The target is a RelE/ParE-family toxin from a toxin-antitoxin system of Campylobacter ureolyticus, or possibly one domain of it. The site is mostly helical, running from Y9 to E39, with Y4 joining from a strand. It mixes hydrophobic side chains such as L12, L20, L28 and F35 with the acidic E13, D32 and E39.

Target sequence: MIIYSSRFYKELENITAFILKDSQQRALKFSDELFLKIENIPNHPLAYPEYKDNEFIRKLIYKKYVIPFEILKDDIYILGIFKNNLWSK

The starting binder was this nanobody: QVQLVESGGGLVQPGGSLRLSCVDSRSLSSIDSVNWYRQAPGKERELVAALVRERFTIYADSVKGRFTISRDNAKNTVYLQMRDLKPEDTAVYYCNLEELGSSDSGPWGQGTQVTVSS

Folding the sequences together gives this model.
Amino acid sequence: MIIYSSRFYKELENITAFILKDSQQRALKFSDELFLKIENIPNHPLAYPEYKDNEFIRKLIYKKYVIPFEILKDDIYILGIFKNNLWSK
Amino acid sequence: QVQLVESGGGLVQPGGSLRLSCVDSRSLSSIDSVNWYRQAPGKERELVAALVRERFTIYADSVKGRFTISRDNAKNTVYLQMRDLKPEDTAVYYCNLEELGSSDSGPWGQGTQVTVSS
């Protein structure tokens, strides 16, 4: 089962709000594709690289965003979403 | 072929509330995303709220905090709850799918008129 943290939703809200100022279609497509990528994690959860050499946290990378996640028993915990380049506002 | 029907509009005073309904008349419960749009006279149609994959919502800045999109799967209905309505919210409101191809503006319904006036 995939469990999304409140931090993930808040961070995603901020990212999509930024994209939305430029394009409604890009914001909708970004969020839709992101969830599709996340929903694929349970198919091969150990195929994703470790986050900062932490053996308990893995990461999905999508369009320069990093989505750290944790595997506990049969559950996938989505911990957040961060931009991994140094560009800031 | 999906057919969405909007209802629940009306005339309301500033600060009032309305709840719009979007019904999937074909009962295609596999629909992942439904969006609300609005169009005021002389303006282009704009996104108001989106329900992405039944779990994440996107709102236009102008309605954030005042409007809430939600879905009742048992009734095949998507709602737009509008609170603290303002004259600038006056428009025809439409719901539409965000499936591949539907972003090319599949058939729009008649919409439902919302008028906010003193």
């Amino acid at each position: 089962m995939i469990i999304y943290s409140s931090r993930f939703y808040k961070e995603l809200e901020n990212i999509t709000a930024f994209i939305l100022k430029d394009s409604q279609q890009r914001a909708l497509k970004f969020s839709d594709e992101l969830f599709l990528k996340i929903e694929n994690i349970p198919n091969h959860p150990l195929a994703y690289p470790e986050y900062k050499d932490n053996e308990f946290i893995r990461k999905l990378i999508y369009k320069k965003y990093v989505i750290p996640f944790e595997i506990l028993k049969d559950d996938i915990y989505i911990l957040g979403i961060f931009k991994n380049n140094l560009w800031s506002k | 072929q999906v057919q969405l029907v909007e209802s629940g509009g009306g005339l309301v005073q500033p600060g009032g509330s309305l709840r719009l309904s979007c019904v999937d008349s074909r009962s295609l419960s596999s629909i992942d995303s439904v969006n609300w749009y609005r169009q005021a006279p002389g303006k282009e149609r704009e996104l108001v709220a989106a329900l992405v994959r039944e779990r994440f919502t996107i709102y236009a800045d102008s309605v954030k905090g005042r409007f809430t999109i939600s879905r009742d799967n048992a009734k095949n209905t998507v709602y737009l709850q509008m609170r603290d309505l303002k004259p600038e919210d006056t428009a025809v409101y439409y719901c539409n799918l965000e499936e591949l191809g539907s972003s090319d503006s599949g058939p729009w319904g008649q919409g439902t008129q919302v008028t906010v006036s003193s």

Residues are numbered sequentially along each chain, not by an antibody scheme. Every structure and outcome here is a computed prediction, untested by experiment.

The nanobody initially made most of its contacts through CDR2, while its framework residue L47 hydrogen-bonded through the backbone to the target's Q24. Each round mutated the working design, the best nanobody so far, and was compared with it. Mutated residues always belong to the binder, and their contact partners to the target.

The first round combined F56Y and I58N in CDR2. F56 lay against the target's Y9, L12, E13, T16, S31 and F35, and I58 against L20. The modelled interaction got much weaker, and the variant could not be placed reliably. Both mutations brought polar groups to largely nonpolar contacts, but their effects could not be separated.

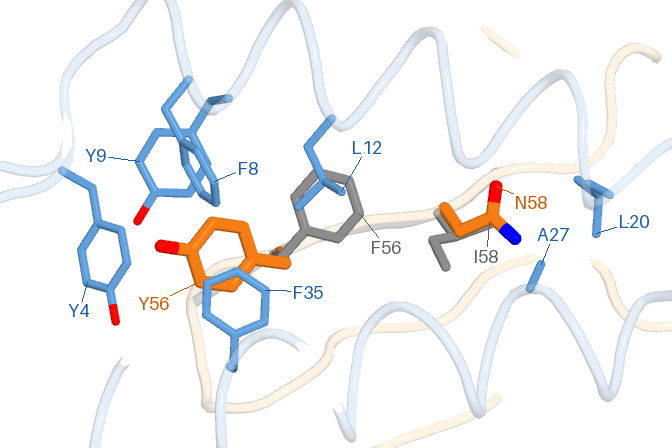
F56Y and I58N on the earlier pose near the target's Y9, L12, L20 and F35, with old side chains gray, new ones orange and target residues blue. Throughout, dashed lines are the polar contacts of just the one model drawn; some don't hold up in repeat predictions, and the text doesn't count them.

Round two tried F56W alone, putting a larger ring in the same patch. This weakened the modelled interaction sharply and left the binding position uncertain. Tryptophan may be too bulky for the space between the target's L12 and F35.

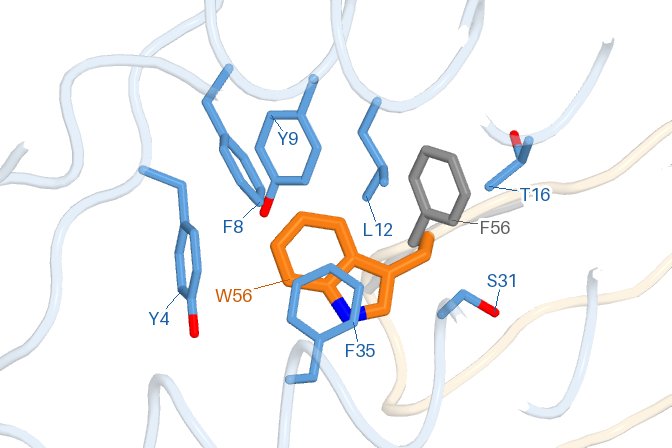
F56W on the earlier pose, near the target's Y9, L12 and F35.

Next came S33D in CDR1, where the serine only grazed the target's D32. The modelled interaction was far weaker, with no dependable placement. Setting one negative charge beside another probably caused repulsion.

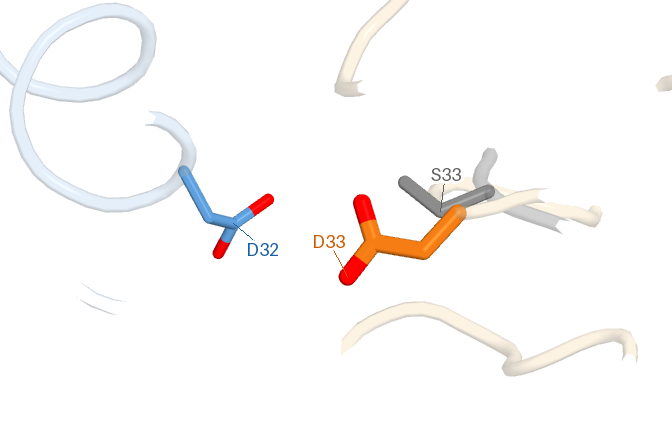
S33D on the earlier pose, beside the target's D32.

Round four made R53F in CDR2. The arginine rested against the target's D32, F35 and L36 and formed salt bridges with D32 and E39. The modelled interaction weakened, and no clear binding arrangement emerged. Phenylalanine could suit the hydrophobic neighbours, but it has no charge to offer the acids.

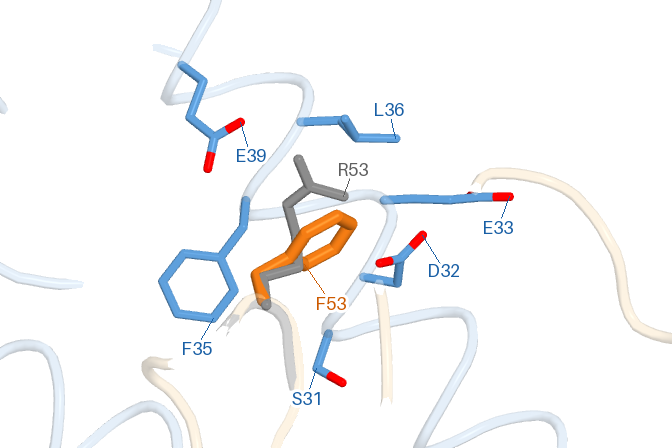
R53F on the earlier pose, near the target's D32, F35, L36 and E39.

R53P then replaced the same salt-bridging arginine with proline. The modelled interaction became much weaker, again without a trustworthy pose. Besides removing the charge, proline restricts the backbone and may have distorted the loop.

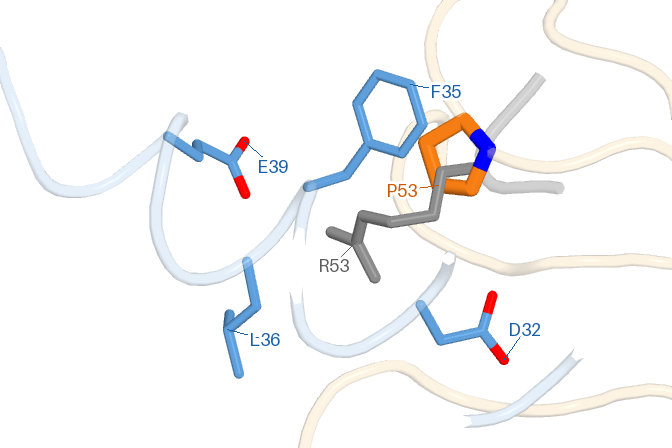
R53P with the target's D32, F35, L36 and E39.

Round six paired R55Q with F56S. In CDR2, R55 leaned on the target's Y4 and F35, next to the patch covered by F56. A much weaker modelled interaction followed, and the nanobody found no settled position. Losing the ring probably removed a good deal of hydrophobic contact, though the glutamine may also have contributed.

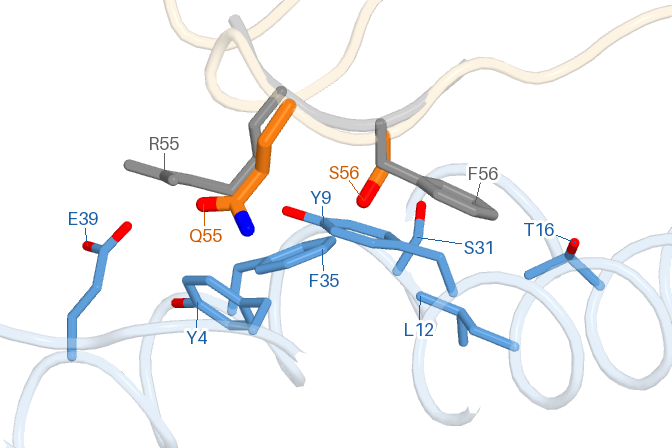
R55Q and F56S on the earlier pose, near the target's Y4, Y9, L12 and F35.

F56H swapped the phenyl ring lying against the target's L12 and F35 for a smaller, polar one. The modelled interaction weakened greatly, and the placement was unreliable. A flat ring by itself was apparently not enough.

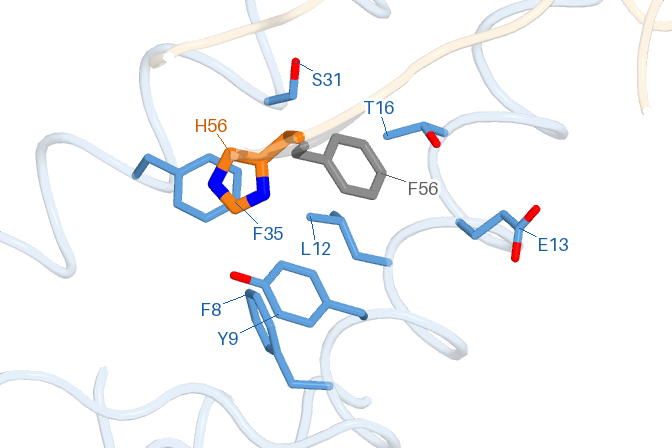
F56H on the earlier pose, near the target's Y9, L12, T16 and F35.

Round eight, F56I, offered that patch a branched aliphatic side chain. The modelled interaction came out far weaker, with the pose again in doubt. Isoleucine is hydrophobic but shorter and branched near the backbone, so shape and reach seemed to matter too.

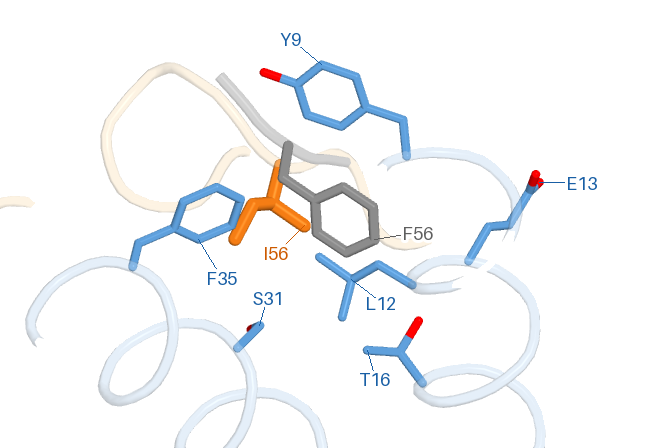
F56I on the earlier pose, near the target's L12, T16 and F35.

Round nine made E98S in CDR3, where the glutamate sat against the target's L28. The modelled interaction got stronger, and this variant became the working design. The serine hardly reached L28, while the binder's L100 gained contact with the target's D32 and its R53 lost the salt bridge to that residue. Removing a negative charge from beside a leucine, on a fairly acidic surface, may have let CDR3 settle more comfortably.

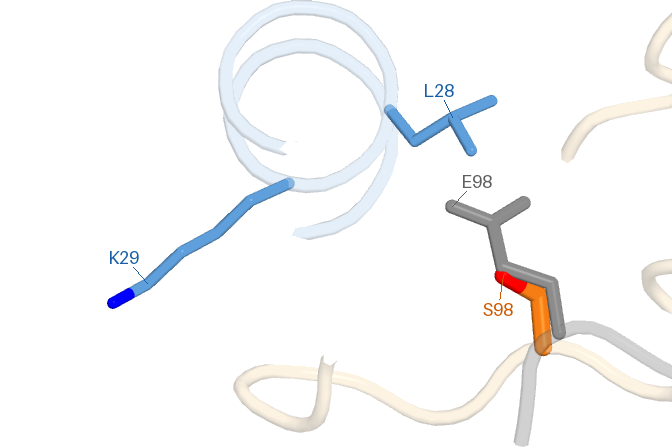
E98S with the target's L28 and K29.

With S98 in place, I58H altered an isoleucine that now touched the target's T16 and L20. The modelled interaction was much weaker. Histidine kept T16, reached A27 and L28 and hydrogen-bonded to S31, but it left L20, and the binder's L100 lost its contacts with the target's D32 and E33. The new hydrogen bond apparently did not make up for the disturbed packing.

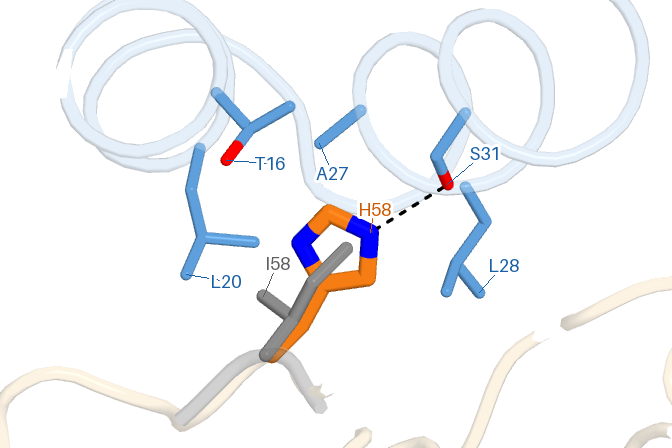
I58H with the target's T16, L20, A27, L28 and S31.

Round eleven tested I58N by itself at that T16 and L20 contact. It made the modelled interaction far weaker and gave no reliable pose. Asparagine is close to isoleucine in size, so this result, like the histidine one, suggested a need for nonpolar surface.

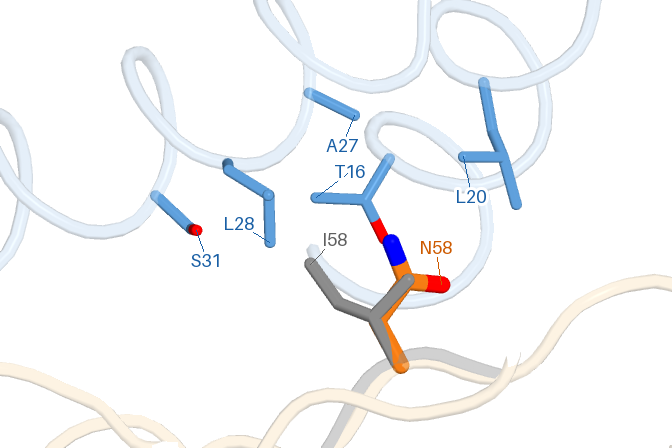
I58N on the earlier pose, near the target's T16 and L20.

R55Y and S98F together introduced aromatic rings, one where arginine met the target's Y4 and F35 and one where serine brushed L28. The modelled interaction weakened markedly, and the complex was poorly defined. Crowding at either position or the lost positive charge could have been responsible.

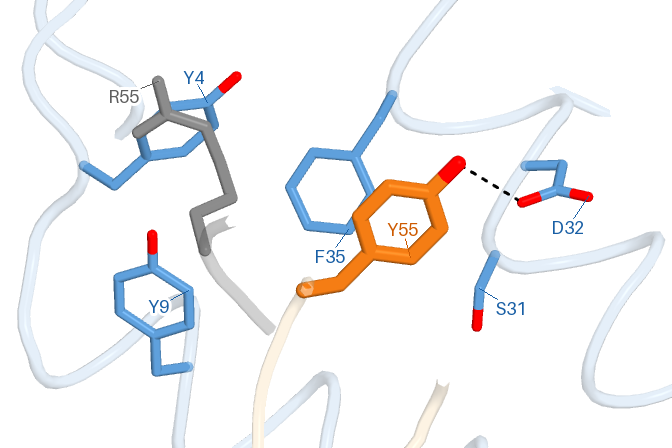
R55Y with the target's Y4, Y9 and F35.

Round thirteen combined F56L, in the patch around the target's L12 and F35, with G101R at a CDR3 position that had no consistent contact. The modelled interaction got weaker. Leucine held only L12 and F35, and the new arginine found no lasting partner. The binder's R53 and R55 gained salt bridges to the target's D32 and E39 respectively, but these apparently did not offset the reduced packing.

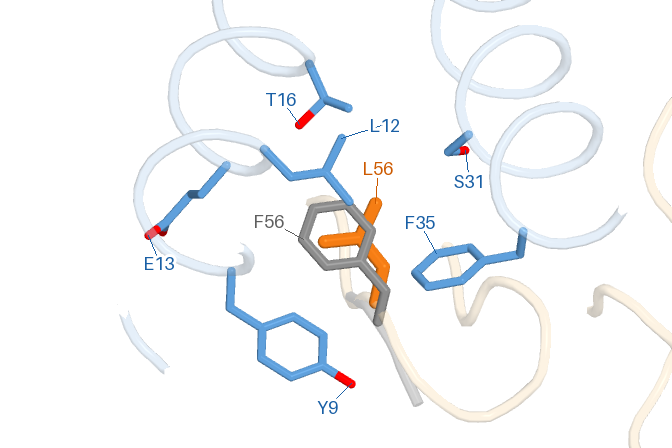
F56L with the target's Y9, L12, E13, T16 and F35.

Round fourteen made S33R and S98G, replacing serines that only skimmed the target's D32 and L28 respectively. The modelled interaction strengthened, and both mutations entered the working design. R33 lay along L28 and formed a salt bridge with D32, while G98 made no consistent contact. The binder's V52, R53 and L100 lost contacts with the target's D32, L36 and E33 respectively. Charge pairing is an appealing explanation, given what aspartate had done at position 33, but neither mutation was tested alone.

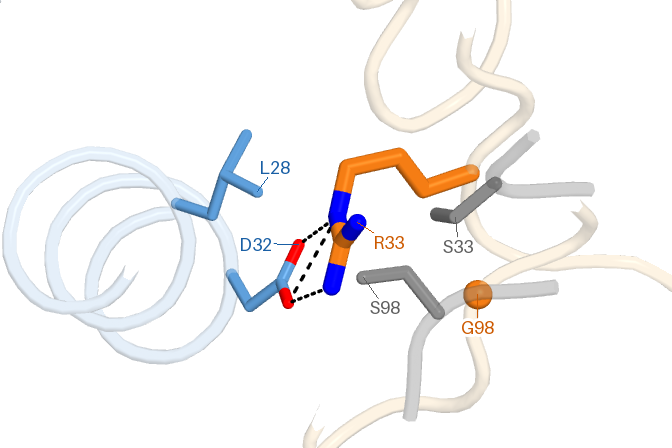
S33R and S98G with the target's L28 and D32.

V52I then lengthened a CDR2 valine that now rested on the target's F35. The modelled interaction was essentially unchanged, so valine stayed. Isoleucine kept the F35 contact, and the binder's G101 gained a backbone hydrogen bond to the target's D32 as R33 slipped off L28. Either side chain seemed adequate here.

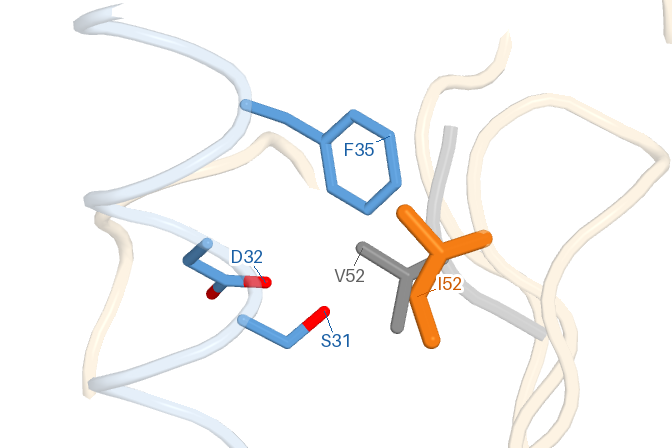
V52I with the target's S31, D32 and F35.

Round sixteen combined R33S and R53S. R33 touched the target's L28 and paired with D32, while R53 touched F35 and paired with E39. The modelled interaction became far weaker. S33 had no stable contact and S53 kept only F35. The lost salt bridges were the likely cause, though their individual shares are unknown.

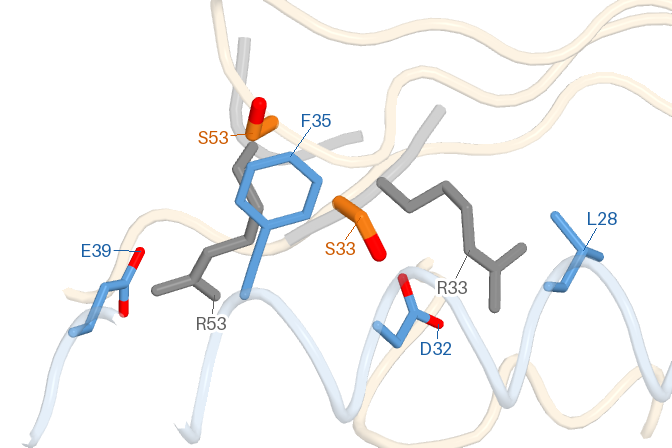
R33S and R53S with the target's L28, D32, F35 and E39.

R33V came next, changing the arginine at the target's L28 and D32, along with S103A at a CDR3 serine that lightly touched Q25. The result was a weaker modelled interaction. Valine met D32 without a salt bridge, and alanine made no regular contact. The binder's V52 shifted from the target's F35 to D32, and R53 hydrogen-bonded to the backbone of that aspartate. The binder's own D32 also came close to the target's D32, so repulsion may have added to the lost charge pairing, although S103A could have played a part.

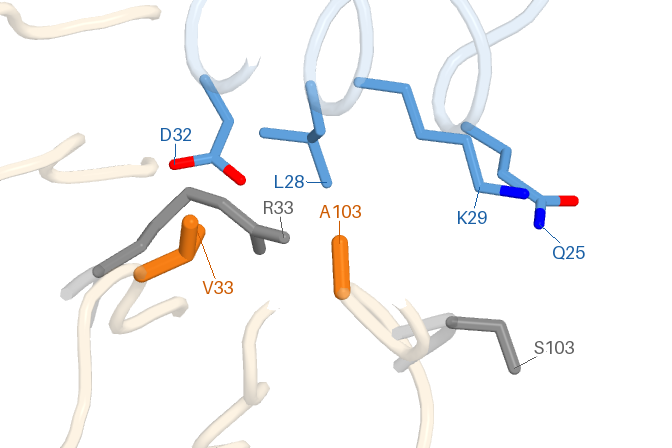
R33V and S103A with the target's Q25, L28 and D32.

Round eighteen paired N35F with R55K. N35 in CDR1 was in marginal contact with the target's L28, while R55 lay against Y4 and F35 and now hydrogen-bonded to Y9. The modelled interaction weakened greatly. The new phenylalanine met L28 as the binder's R33 shifted from L28 toward the target's D32, to which G101 gained a backbone hydrogen bond. Lysine touched only Y9, without the hydrogen bond. Arginine's flat, hydrogen-bonding tip may matter beyond its charge, but crowding by the new ring is also possible.

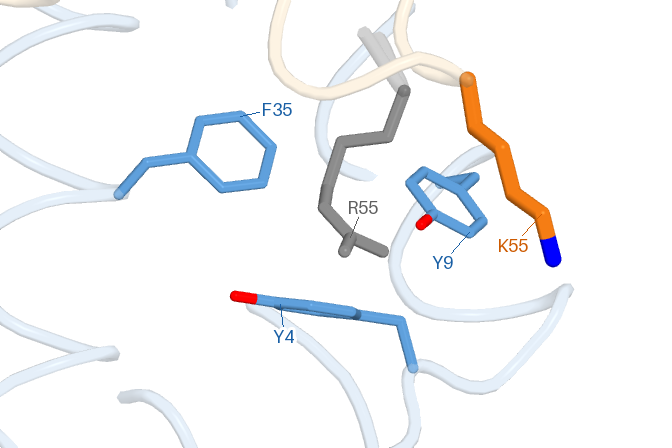
R55K with the target's Y4, Y9 and F35.

Round nineteen tried F56L alone, where phenylalanine covered the target's Y9, L12, E13, T16 and F35. The modelled interaction got weaker. Leucine retained L12, E13 and F35 but missed Y9 and T16. Elsewhere, the binder's G101 gained a backbone hydrogen bond to the target's D32, and R33 left L28. Leucine appeared to fill the patch only partly.

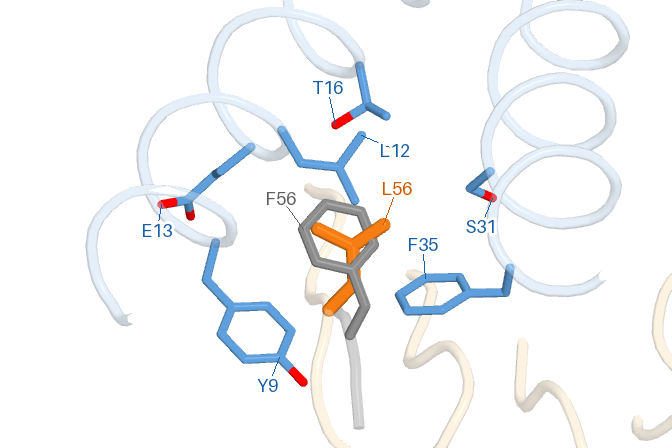
F56L with the target's Y9, L12, E13, T16 and F35.

The best design overall came from round fourteen and differed from the start by S33R and E98G. Its modelled interaction was much stronger than the original's, though the interface was predicted with only moderate confidence.

Final sequence: QVQLVESGGGLVQPGGSLRLSCVDSRSLSSIDRVNWYRQAPGKERELVAALVRERFTIYADSVKGRFTISRDNAKNTVYLQMRDLKPEDTAVYYCNLGELGSSDSGPWGQGTQVTVSS

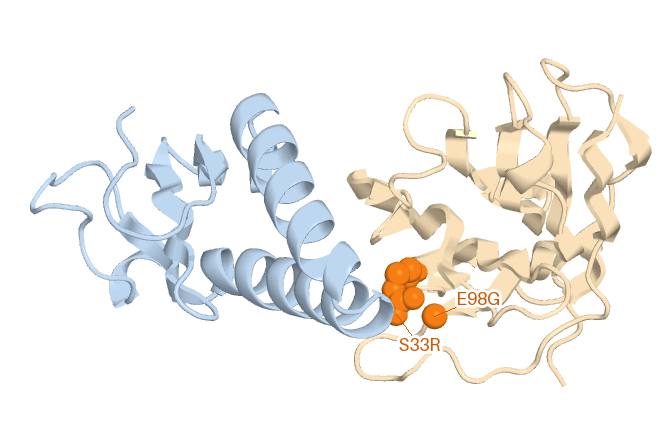
The final complex, with the target pale blue, the binder pale orange and the side chains that differ from the start as orange spheres.

For this target, the predictions favor a hydrophobic core flanked by arginines. Phenylalanine at binder position 56 covers the patch around the target's L12 and F35, isoleucine at 58 meets T16 and L20, and valine or isoleucine at 52 sits against F35. Arginines at 33 and 53 pair with the target's D32 and E39, and one at 55 lies against Y4 and F35 and hydrogen-bonds to Y9, although the evidence for 55 comes only from paired mutations. The binder's Y37, L47 and L100 complete the interface at the target's Q25, Q24 and L36, but were never varied.

At position 98, the predictions favor a small, uncharged residue. They argue against acidic side chains at 33 or 98, polar ones at 58, giving up the charge at 53, and replacing F56 with anything larger, more polar or less able to span its patch.